User: What is the target?

Expert: It is the signal recognition particle 9 kDa protein from Nyssorhynchus, possibly just one domain of it. The site is a mostly helical surface that mixes charged, polar and hydrophobic side chains.

User: Here is the target sequence: MVFVKSWEDFEIAAENMYMANPCQCRFTMKYTHARGAVVLKLTDNSKCVQYKTEVLSELKRIEKFSGNLIQMMASRE

The starting binder is an antibody Fv: VH: EVQLVQSGAEVKKPGSSVKVSCKASGGTFNSYSYSWVRQAPGQGLEWMGVIYPKYGITNYAQKFQGRVTITADESTSTAYMELSSLRSEDTAVYYCARTYRGPFSLSLVYWGQGTLVTVSS VL: NFMLTQPHSVSESPGKTVTISCTRSSGSIRNSYVQWYQQRPGSAPTTVIYEDDERPSGVPDRFSGSIDSSSNSASLTISGLKTEDEADYYCQSSDPSRRRAVFGGGTKLTVL

Predicted complex (target, then binder):
Amino acid sequence: MVFVKSWEDFEIAAENMYMANPCQCRFTMKYTHARGAVVLKLTDNSKCVQYKTEVLSELKRIEKFSGNLIQMMASRE
Amino acid sequence: EVQLVQSGAEVKKPGSSVKVSCKASGGTFNSYSYSWVRQAPGQGLEWMGVIYPKYGITNYAQKFQGRVTITADESTSTAYMELSSLRSEDTAVYYCARTYRGPFSLSLVYWGQGTLVTVSS
Amino acid sequence: NFMLTQPHSVSESPGKTVTISCTRSSGSIRNSYVQWYQQRPGSAPTTVIYEDDERPSGVPDRFSGSIDSSSNSASLTISGLKTEDEADYYCQSSDPSRRRAVFGGGTKLTVL
Repeated sequence: MVFVKSWEDFEIAAENMYMANPCQCRFTMKYTHARGAVVLKLTDNSKCVQYKTEVLSELKRIEKFSGNLIQMMASRE
Repeated sequence: EVQLVQSGAEVKKPGSSVKVSCKASGGTFNSYSYSWVRQAPGQGLEWMGVIYPKYGITNYAQKFQGRVTITADESTSTAYMELSSLRSEDTAVYYCARTYRGPFSLSLVYWGQGTLVTVSS
Repeated sequence: NFMLTQPHSVSESPGKTVTISCTRSSGSIRNSYVQWYQQRPGSAPTTVIYEDDERPSGVPDRFSGSIDSSSNSASLTISGLKTEDEADYYCQSSDPSRRRAVFGGGTKLTVL
């Protein structure tokens, strides 16, 4: 289980993970109230990539990425 | 530095095929997606299709479905576009374009120099 | 499927400000990033705005991009117009599956 240090690293790693194994990928986004943080996670049962941020200015990128990924998952086959 | 260098201009007869190459440098070839875009004389930009080289996944615009084939060769860092059953209306400059980051986004930021394909009898 | 609609042409005087619109026909403009390209005659397109409002290195800050969710449109704004800004301008976005890109029809900017 690995937290990447930057949004760009998470975005690239998650995109590549999804493209390699779209049927097995599960995406979650959680708000951690105690820390005021958003945690993103993508897993395909063998690999897991996570990103955590407390920075509000990153929300635009996170929203676009999450929406696009959900759209891809919903329109698969 | 990101560069997309395309093959030279071509003159073709109607009914034939053309294959244009796009050699990429600057970054890991398989980390991105590559689109082909054409522009007829005096006309706008028209997206033809995309390839995700790592996975061999392609998607083509409806207009070109059945006539276009987009391929890639990781070993040479080169994407290809082949258009068959050429007509005079296919006379255009053909561009390759690469995504800014990751394969997921179709934010086409880097462009090749273009390849003129002329179809005349 | 969706279309991006741009005005066919716009004109304005040197030193003034012009705004070029790009309206998405279906689905939210906010679902995908918008790019803007400048194309001078005989040249390949050059990116002037990517990811809605970001400028590549070397693009002057008088070029700016914005999104208006209420009109479902993107805008390219060029302030302090120079004669060298005379070109065709295209917007580009993608559909929700992110496997398809869509271009606007292009806008011819004349600087008089």

How should I read the comparisons?

Expert: Every structure is computed, and every outcome is a prediction drawn from the modelled interface rather than a measurement. Each candidate is made from, and compared with, the best design so far, called the parent. Binder residues are marked VH or VL, and numbering runs sequentially along each chain.

User: The first candidate combines VH I57K and F104L. In CDR-H2, VH Ile57 only grazes target Met19. In CDR-H3, VH Phe104 makes a backbone hydrogen bond to target Glu15 and lies against Glu15, Tyr18, Phe65, Leu69 and Met72. How does it fare?

Expert: It ranks higher and becomes the parent. VH Lys57 rests against target Met19. VH Leu104 keeps the hydrogen bond and touches target Glu15, Tyr18, Met19 and Met72. Better coverage of the hydrophobic methionine at 19 may help, but neither substitution can take the credit alone.

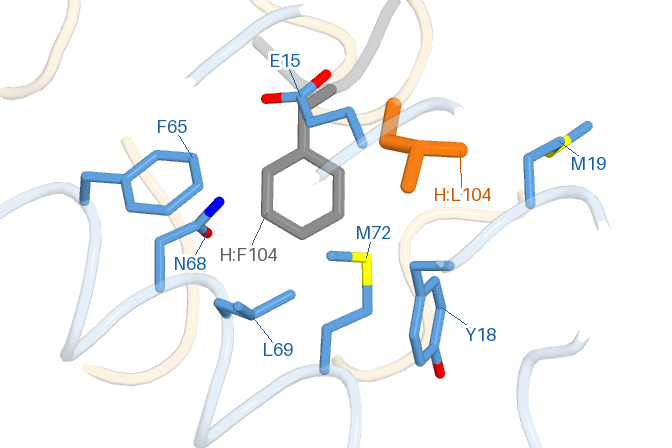
VH F104L is shown near target Glu15, Tyr18, Met19 and Met72, with the old side chain gray, the new one orange and target residues blue. Dashes in these pictures mark polar contacts in a single prediction; the description keeps to bonds found in a majority of the models.

User: What about VH R101N with G102Y, in CDR-H3? VH Arg101 touches target Glu8 and forms a salt bridge with Glu11, while VH Gly102 just brushes target Glu15.

Expert: This candidate ranks far lower, so the parent stays. No reliable binding position emerges, leaving the new contacts unknown. Losing a positive charge beside glutamates could hurt, as could putting a bulky ring where glycine lets the loop bend.

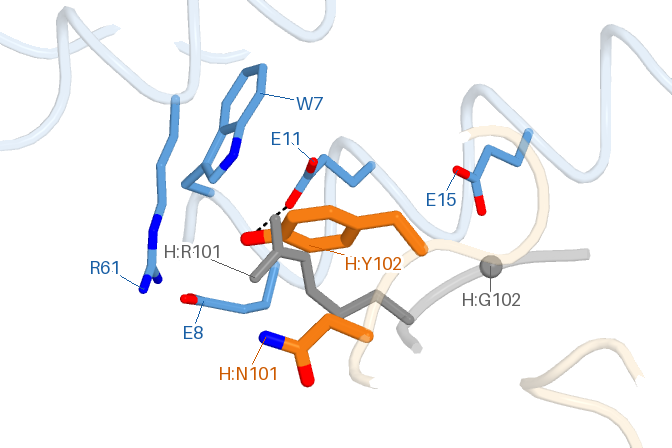
VH R101N and G102Y are shown with target Glu8, Glu11 and Glu15.

User: Suppose VH L104W comes with VL Y33H. VH Leu104 contacts target Glu15, Tyr18, Met19 and Met72. In CDR-L1, VL Tyr33 meets target Lys64 and Asn68 and hydrogen-bonds to the Lys64 backbone.

Expert: The pair ranks lower and is dropped. The binder's placement is too uncertain to describe contacts. Tryptophan may be too large for the leucine's space, though this candidate alone cannot separate the substitutions.

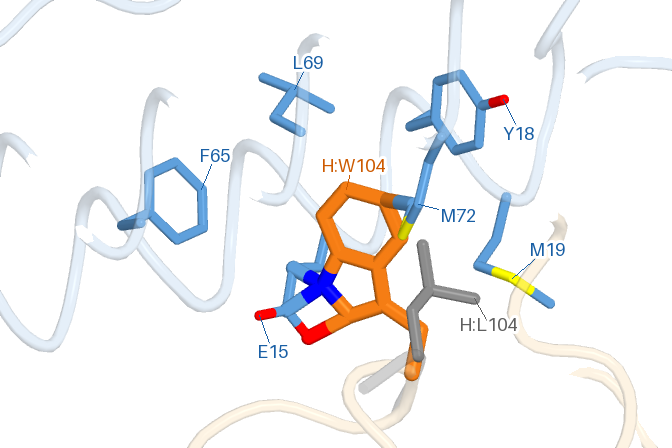
VH L104W is shown among target Glu15, Tyr18, Met19 and Met72.

User: And VH P103L? That CDR-H3 proline sits against target Glu15.

Expert: It ranks higher and is carried forward. VH Leu103 keeps the contact and adds a backbone hydrogen bond to Glu15. Unlike proline, leucine has a backbone NH to donate, which plausibly suits the glutamate. Elsewhere, VL Pro96 reaches target Gln71, and VL Arg99 gains hydrogen bonds to target Tyr18 and the Met72 backbone, although VH Arg101 loses its close packing with target Glu11.

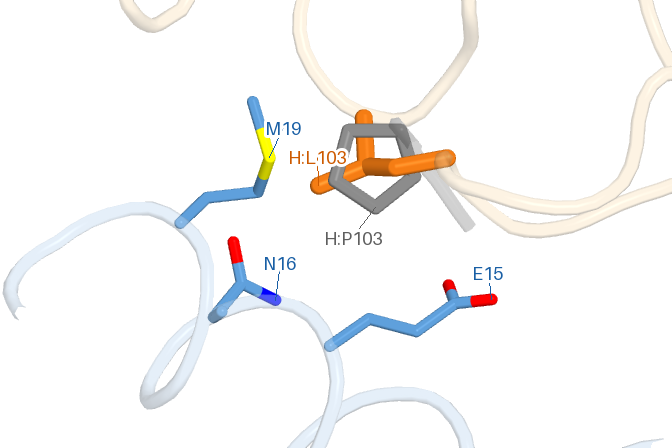
VH P103L is shown beside target Glu15, Asn16 and Met19.

User: In CDR-L1, VL Arg30 makes a backbone hydrogen bond to target Lys64. What does R30P do?

Expert: The result ranks lower, so arginine stays. VL Pro30 preserves that bond, while VL Arg99 loses contact with target Glu77. The local contacts do not explain the drop, though proline may restrict the loop's shape.

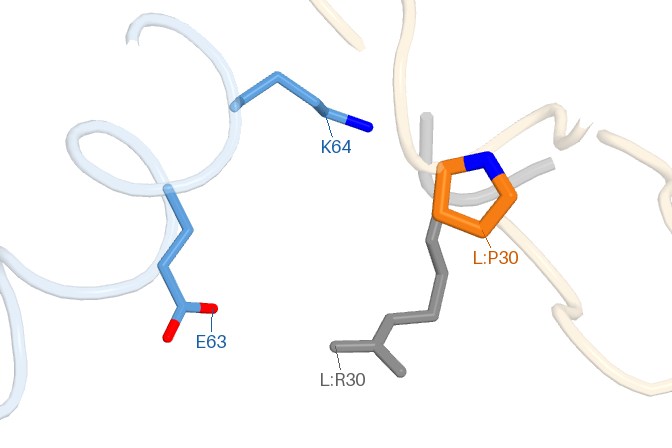
VL R30P is shown with target Glu63 and Lys64.

User: How about VL Y33Q? In this parent, the tyrosine leans against target Lys64.

Expert: That ranks lower and is set aside. VL Gln33 only skims target Lys64 and Asn68, and the binder shifts. Target Lys64 gains bonds with VL Glu51, Asp53 and Glu54 but loses those with VL Arg30 and Asp52. VH Leu104 also loses its hydrogen bond to target Glu15. A flat ring probably supports the lysine's long carbon chain better than flexible glutamine does.

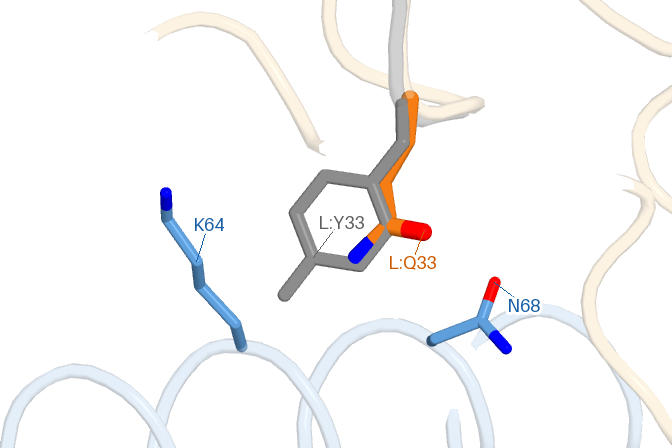
VL Y33Q is shown near target Lys64 and Asn68, with the old binder laid onto the new pose.

User: Consider VL D53G with S97R. In CDR-L2, VL Asp53 forms a salt bridge with target Lys60, and in CDR-L3, VL Ser97 makes a backbone hydrogen bond to target Ser75.

Expert: The parent holds, because this ranks lower. VL Gly53 has no consistent contact with the target, and VL Arg97 hardly reaches Ser75. Both polar interactions disappear, and either loss could account for the result.

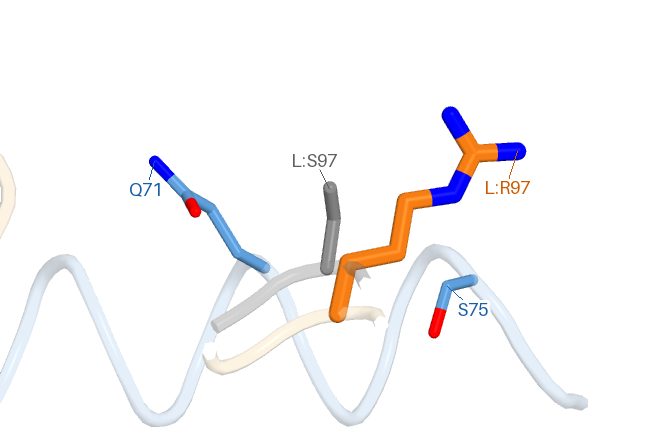
VL S97R is shown with target Gln71 and Ser75.

User: What happens with VH Y55L? This CDR-H2 tyrosine hydrogen-bonds to both the side chain and backbone of target Asn16, and lies over Met19 and Ala20.

Expert: Leucine ranks lower and is not kept. It still covers target Met19 and Ala20, but its side chain cannot hydrogen-bond to Asn16. VL Arg99 also loses its bonds to target Met72 and Ser75 and its contact with Glu77. The likely lesson is that this spot favors a polar tip as well as a hydrophobic surface.

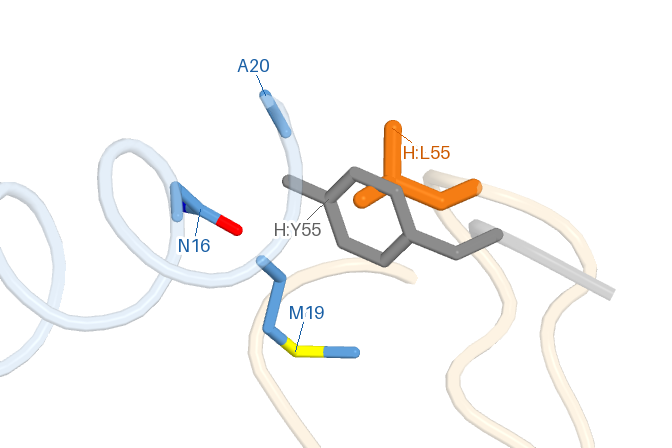
VH Y55L is shown beside target Asn16, Met19 and Ala20.

User: VL Ser94, in CDR-L3, makes no lasting contact with the target. How does S94F compare?

Expert: It ranks higher, giving a new parent. VL Phe94 settles against target Asn68 and Met72, and VL Ser32 gains a hydrogen bond to Asn68. The ring appears to fill space that serine cannot reach, and methionine is a good partner for aromatic groups.

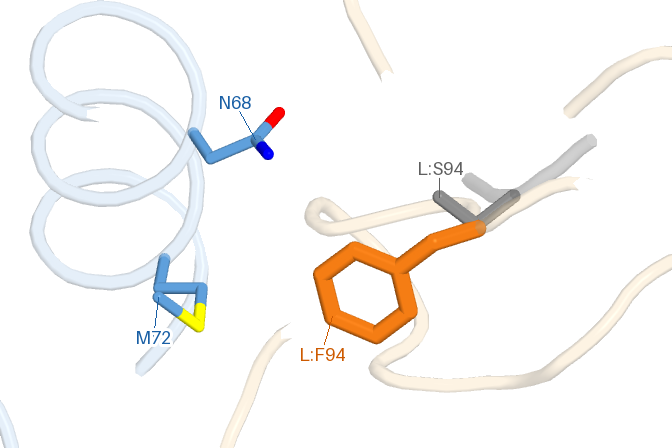
VL S94F is shown with target Asn68 and Met72.

User: Take VH S105L and S107I together, in CDR-H3. VH Ser105 lightly touches target Glu15, and VH Ser107 has no regular partner on the target.

Expert: Together they rank higher, and both are kept. VH Leu105 nestles against target Phe65 and Asn68, while VH Ile107 still lacks a stable target contact. In this model VH Leu104 picks up target Tyr18 again, and VL Asn31 gains a backbone hydrogen bond to target Asn68. Added hydrophobic contact is a plausible cause, but an indirect effect of the isoleucine cannot be excluded.

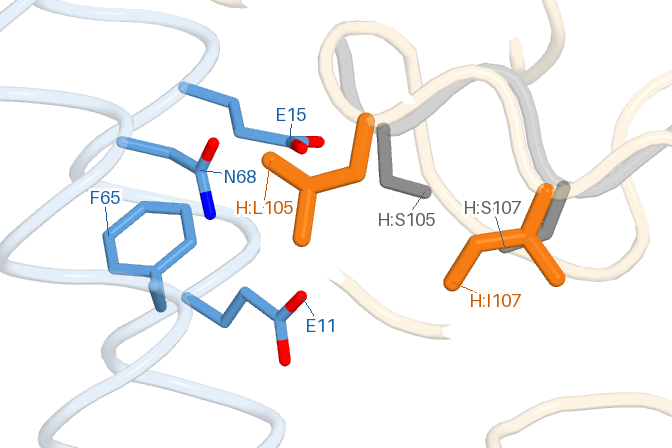
VH S105L and S107I are shown with target Glu11, Glu15, Phe65 and Asn68.

User: What of VL N31S with P96W? In CDR-L1, VL Asn31 has that backbone bond to target Asn68, and in CDR-L3, VL Pro96 touches target Asn68 and Gln71.

Expert: This combination ranks far lower and is discarded. VL Ser31 keeps the bond, VL Trp96 contacts target Phe65, Asn68 and Met72, and VL Arg99 gains a salt bridge with target Glu77. However, VH Leu103 loses its packing against target Glu15, as does VH Leu104 against Tyr18 and Met19. The tryptophan may crowd CDR-H3 out of place, although its effect is not isolated.

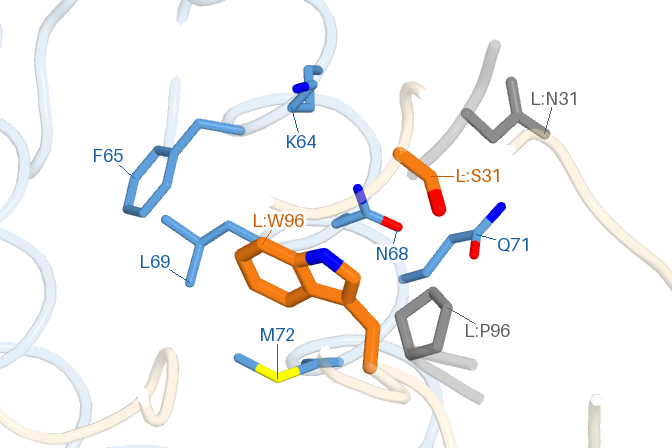
VL P96W and N31S are shown near target Phe65, Asn68, Gln71 and Met72.

User: VH Tyr52, in CDR-H2, rests on target Met19. What about Y52F?

Expert: The two rank about level, so the parent is unchanged. VH Phe52 also rests on Met19, although VH Leu105 loses touch with target Phe65. The ring seems to matter more here than the hydroxyl.

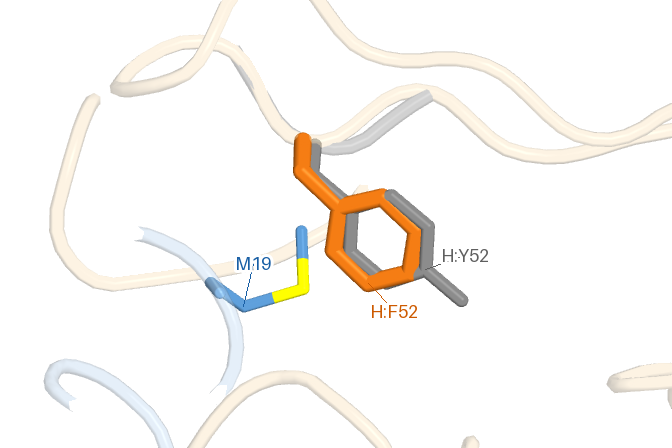
VH Y52F is shown beside target Met19.

User: How do VL F94R and R99Q fare together? VL Phe94 contacts target Asn68 and Met72. VL Arg99, also in CDR-L3, lies along target Met72 and hydrogen-bonds to Tyr18 and the backbones of Met72 and Ser75.

Expert: They rank lower, and neither is retained. VL Arg94 hydrogen-bonds to target Asn68 but lacks the ring's packing, and VL Gln99 keeps only the contact with Met72. VL Asp53 gains a salt bridge with target Lys60, yet VL Asn31 and Ser32 lose their bonds to target Asn68, and VH Leu104 loses target Tyr18. Giving up either the aromatic surface or arginine's long, multi-pronged hydrogen-bond donor could be responsible.

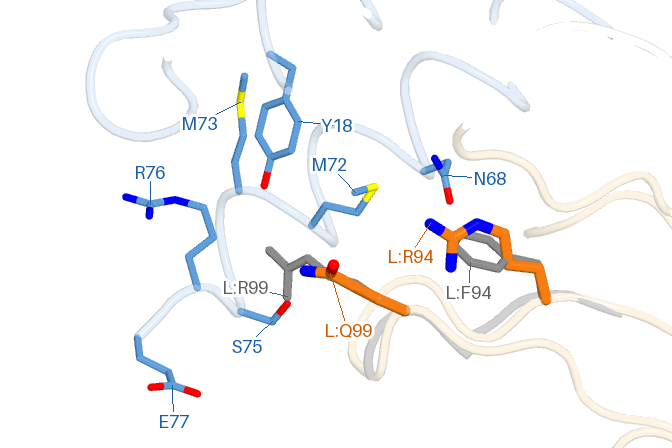
VL R99Q and F94R are shown with target Tyr18, Asn68, Met72 and Ser75.

User: And VH K54R? This CDR-H2 lysine hydrogen-bonds to target Asn16.

Expert: The ranking is essentially unchanged, and lysine stays. VH Arg54 bonds to the same asparagine, suggesting that either long, positively charged donor serves.

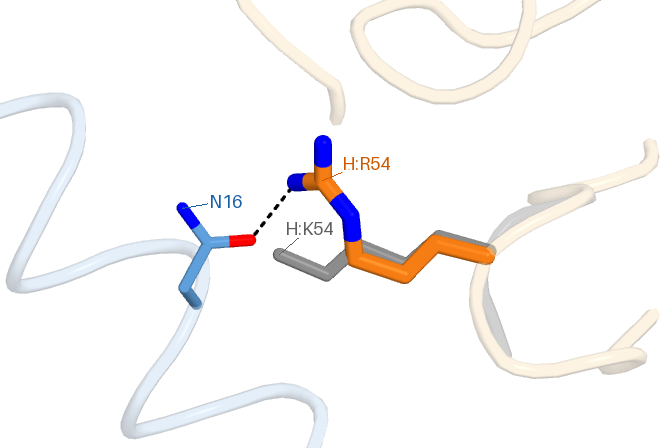
VH K54R is shown with target Asn16.

User: What does VH L104N do? The leucine has its backbone bond to target Glu15 and sits among Glu15, Tyr18, Met19 and Met72.

Expert: Asparagine ranks lower, so leucine remains. VH Asn104 makes only a glancing contact with target Glu15. Although similar in size to leucine, a polar amide is probably a poor match for a patch lined by tyrosine and methionines.

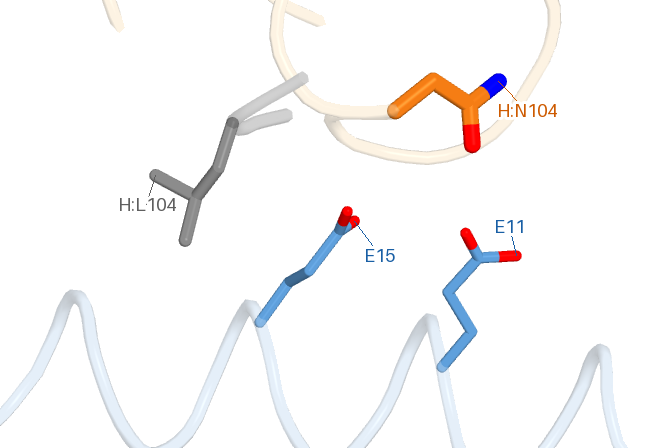
VH L104N is shown near target Glu11 and Glu15, with the old binder laid onto the new pose.

User: What about VL Y33H on its own? The parent's tyrosine lies against target Lys64.

Expert: It ranks about the same, leaving the parent in place. VL His33 contacts target Arg61 and Lys64. VL Ser32 gains a backbone bond to target Lys64 and VL Glu51 a salt bridge with target Arg61, but VH Arg101 comes near that arginine's like charge. Histidine seems to supply the ring that glutamine lacks. This also points to tryptophan as the likelier problem in the earlier pairing with VH L104W, though the parent differs.

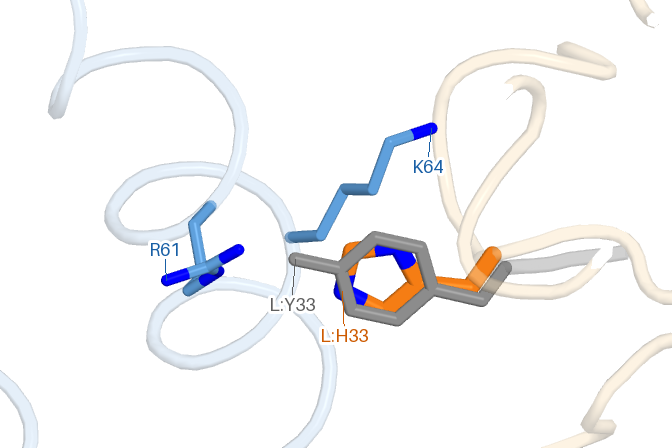
VL Y33H is shown with target Arg61 and Lys64.

User: Which design is best overall?

Expert: It is the one carrying VH I57K, P103L, F104L, S105L and S107I with VL S94F, which ranks far higher than the start in predicted binding.

Its sequence is: VH: EVQLVQSGAEVKKPGSSVKVSCKASGGTFNSYSYSWVRQAPGQGLEWMGVIYPKYGKTNYAQKFQGRVTITADESTSTAYMELSSLRSEDTAVYYCARTYRGLLLLILVYWGQGTLVTVSS VL: NFMLTQPHSVSESPGKTVTISCTRSSGSIRNSYVQWYQQRPGSAPTTVIYEDDERPSGVPDRFSGSIDSSSNSASLTISGLKTEDEADYYCQSFDPSRRRAVFGGGTKLTVL

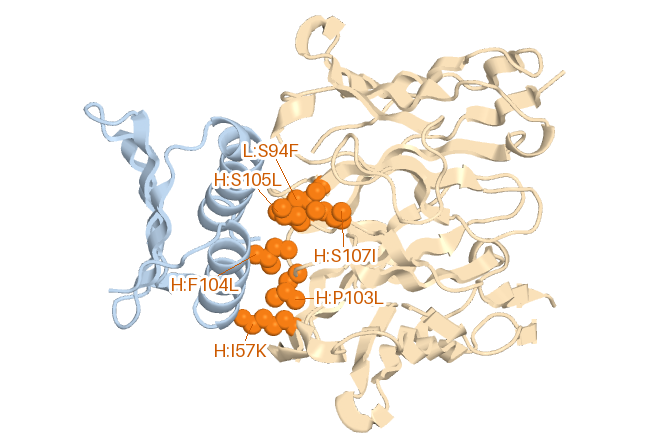
The whole final complex is shown with the target pale blue, the binder pale orange and the side chains that differ from the start as orange spheres.

User: So what does this target want from a binder?

Expert: The predictions favor a hydrophobic center of well-fitted side chains. VH Leu104 covers target Tyr18, Met19 and Met72, VH Leu105 reaches Phe65, and VL Phe94 lies against Asn68 and Met72. Beside them, the backbone at VH 103 and 104 hydrogen-bonds to target Glu15.

Around that center, they favor polar partners: VH Arg101 for target Glu11, VH Tyr55 and a donor at VH 54 for Asn16, and VL Arg99 for Tyr18 and the Met72 and Ser75 backbones. Rings suit VH 52, against target Met19, and VL 33, against Lys64, with some freedom over which ring.

They disfavor asparagine at VH 104, leucine at VH 55, glutamine at VL 33 and proline at VL 30. Less certainly, since the evidence comes from paired substitutions, they disfavor tryptophan at VH 104 or VL 96, and replacing VH Arg101, VL Asp53 or VL Arg99. New contacts tend to help when they leave the central CDR-H3 contacts intact.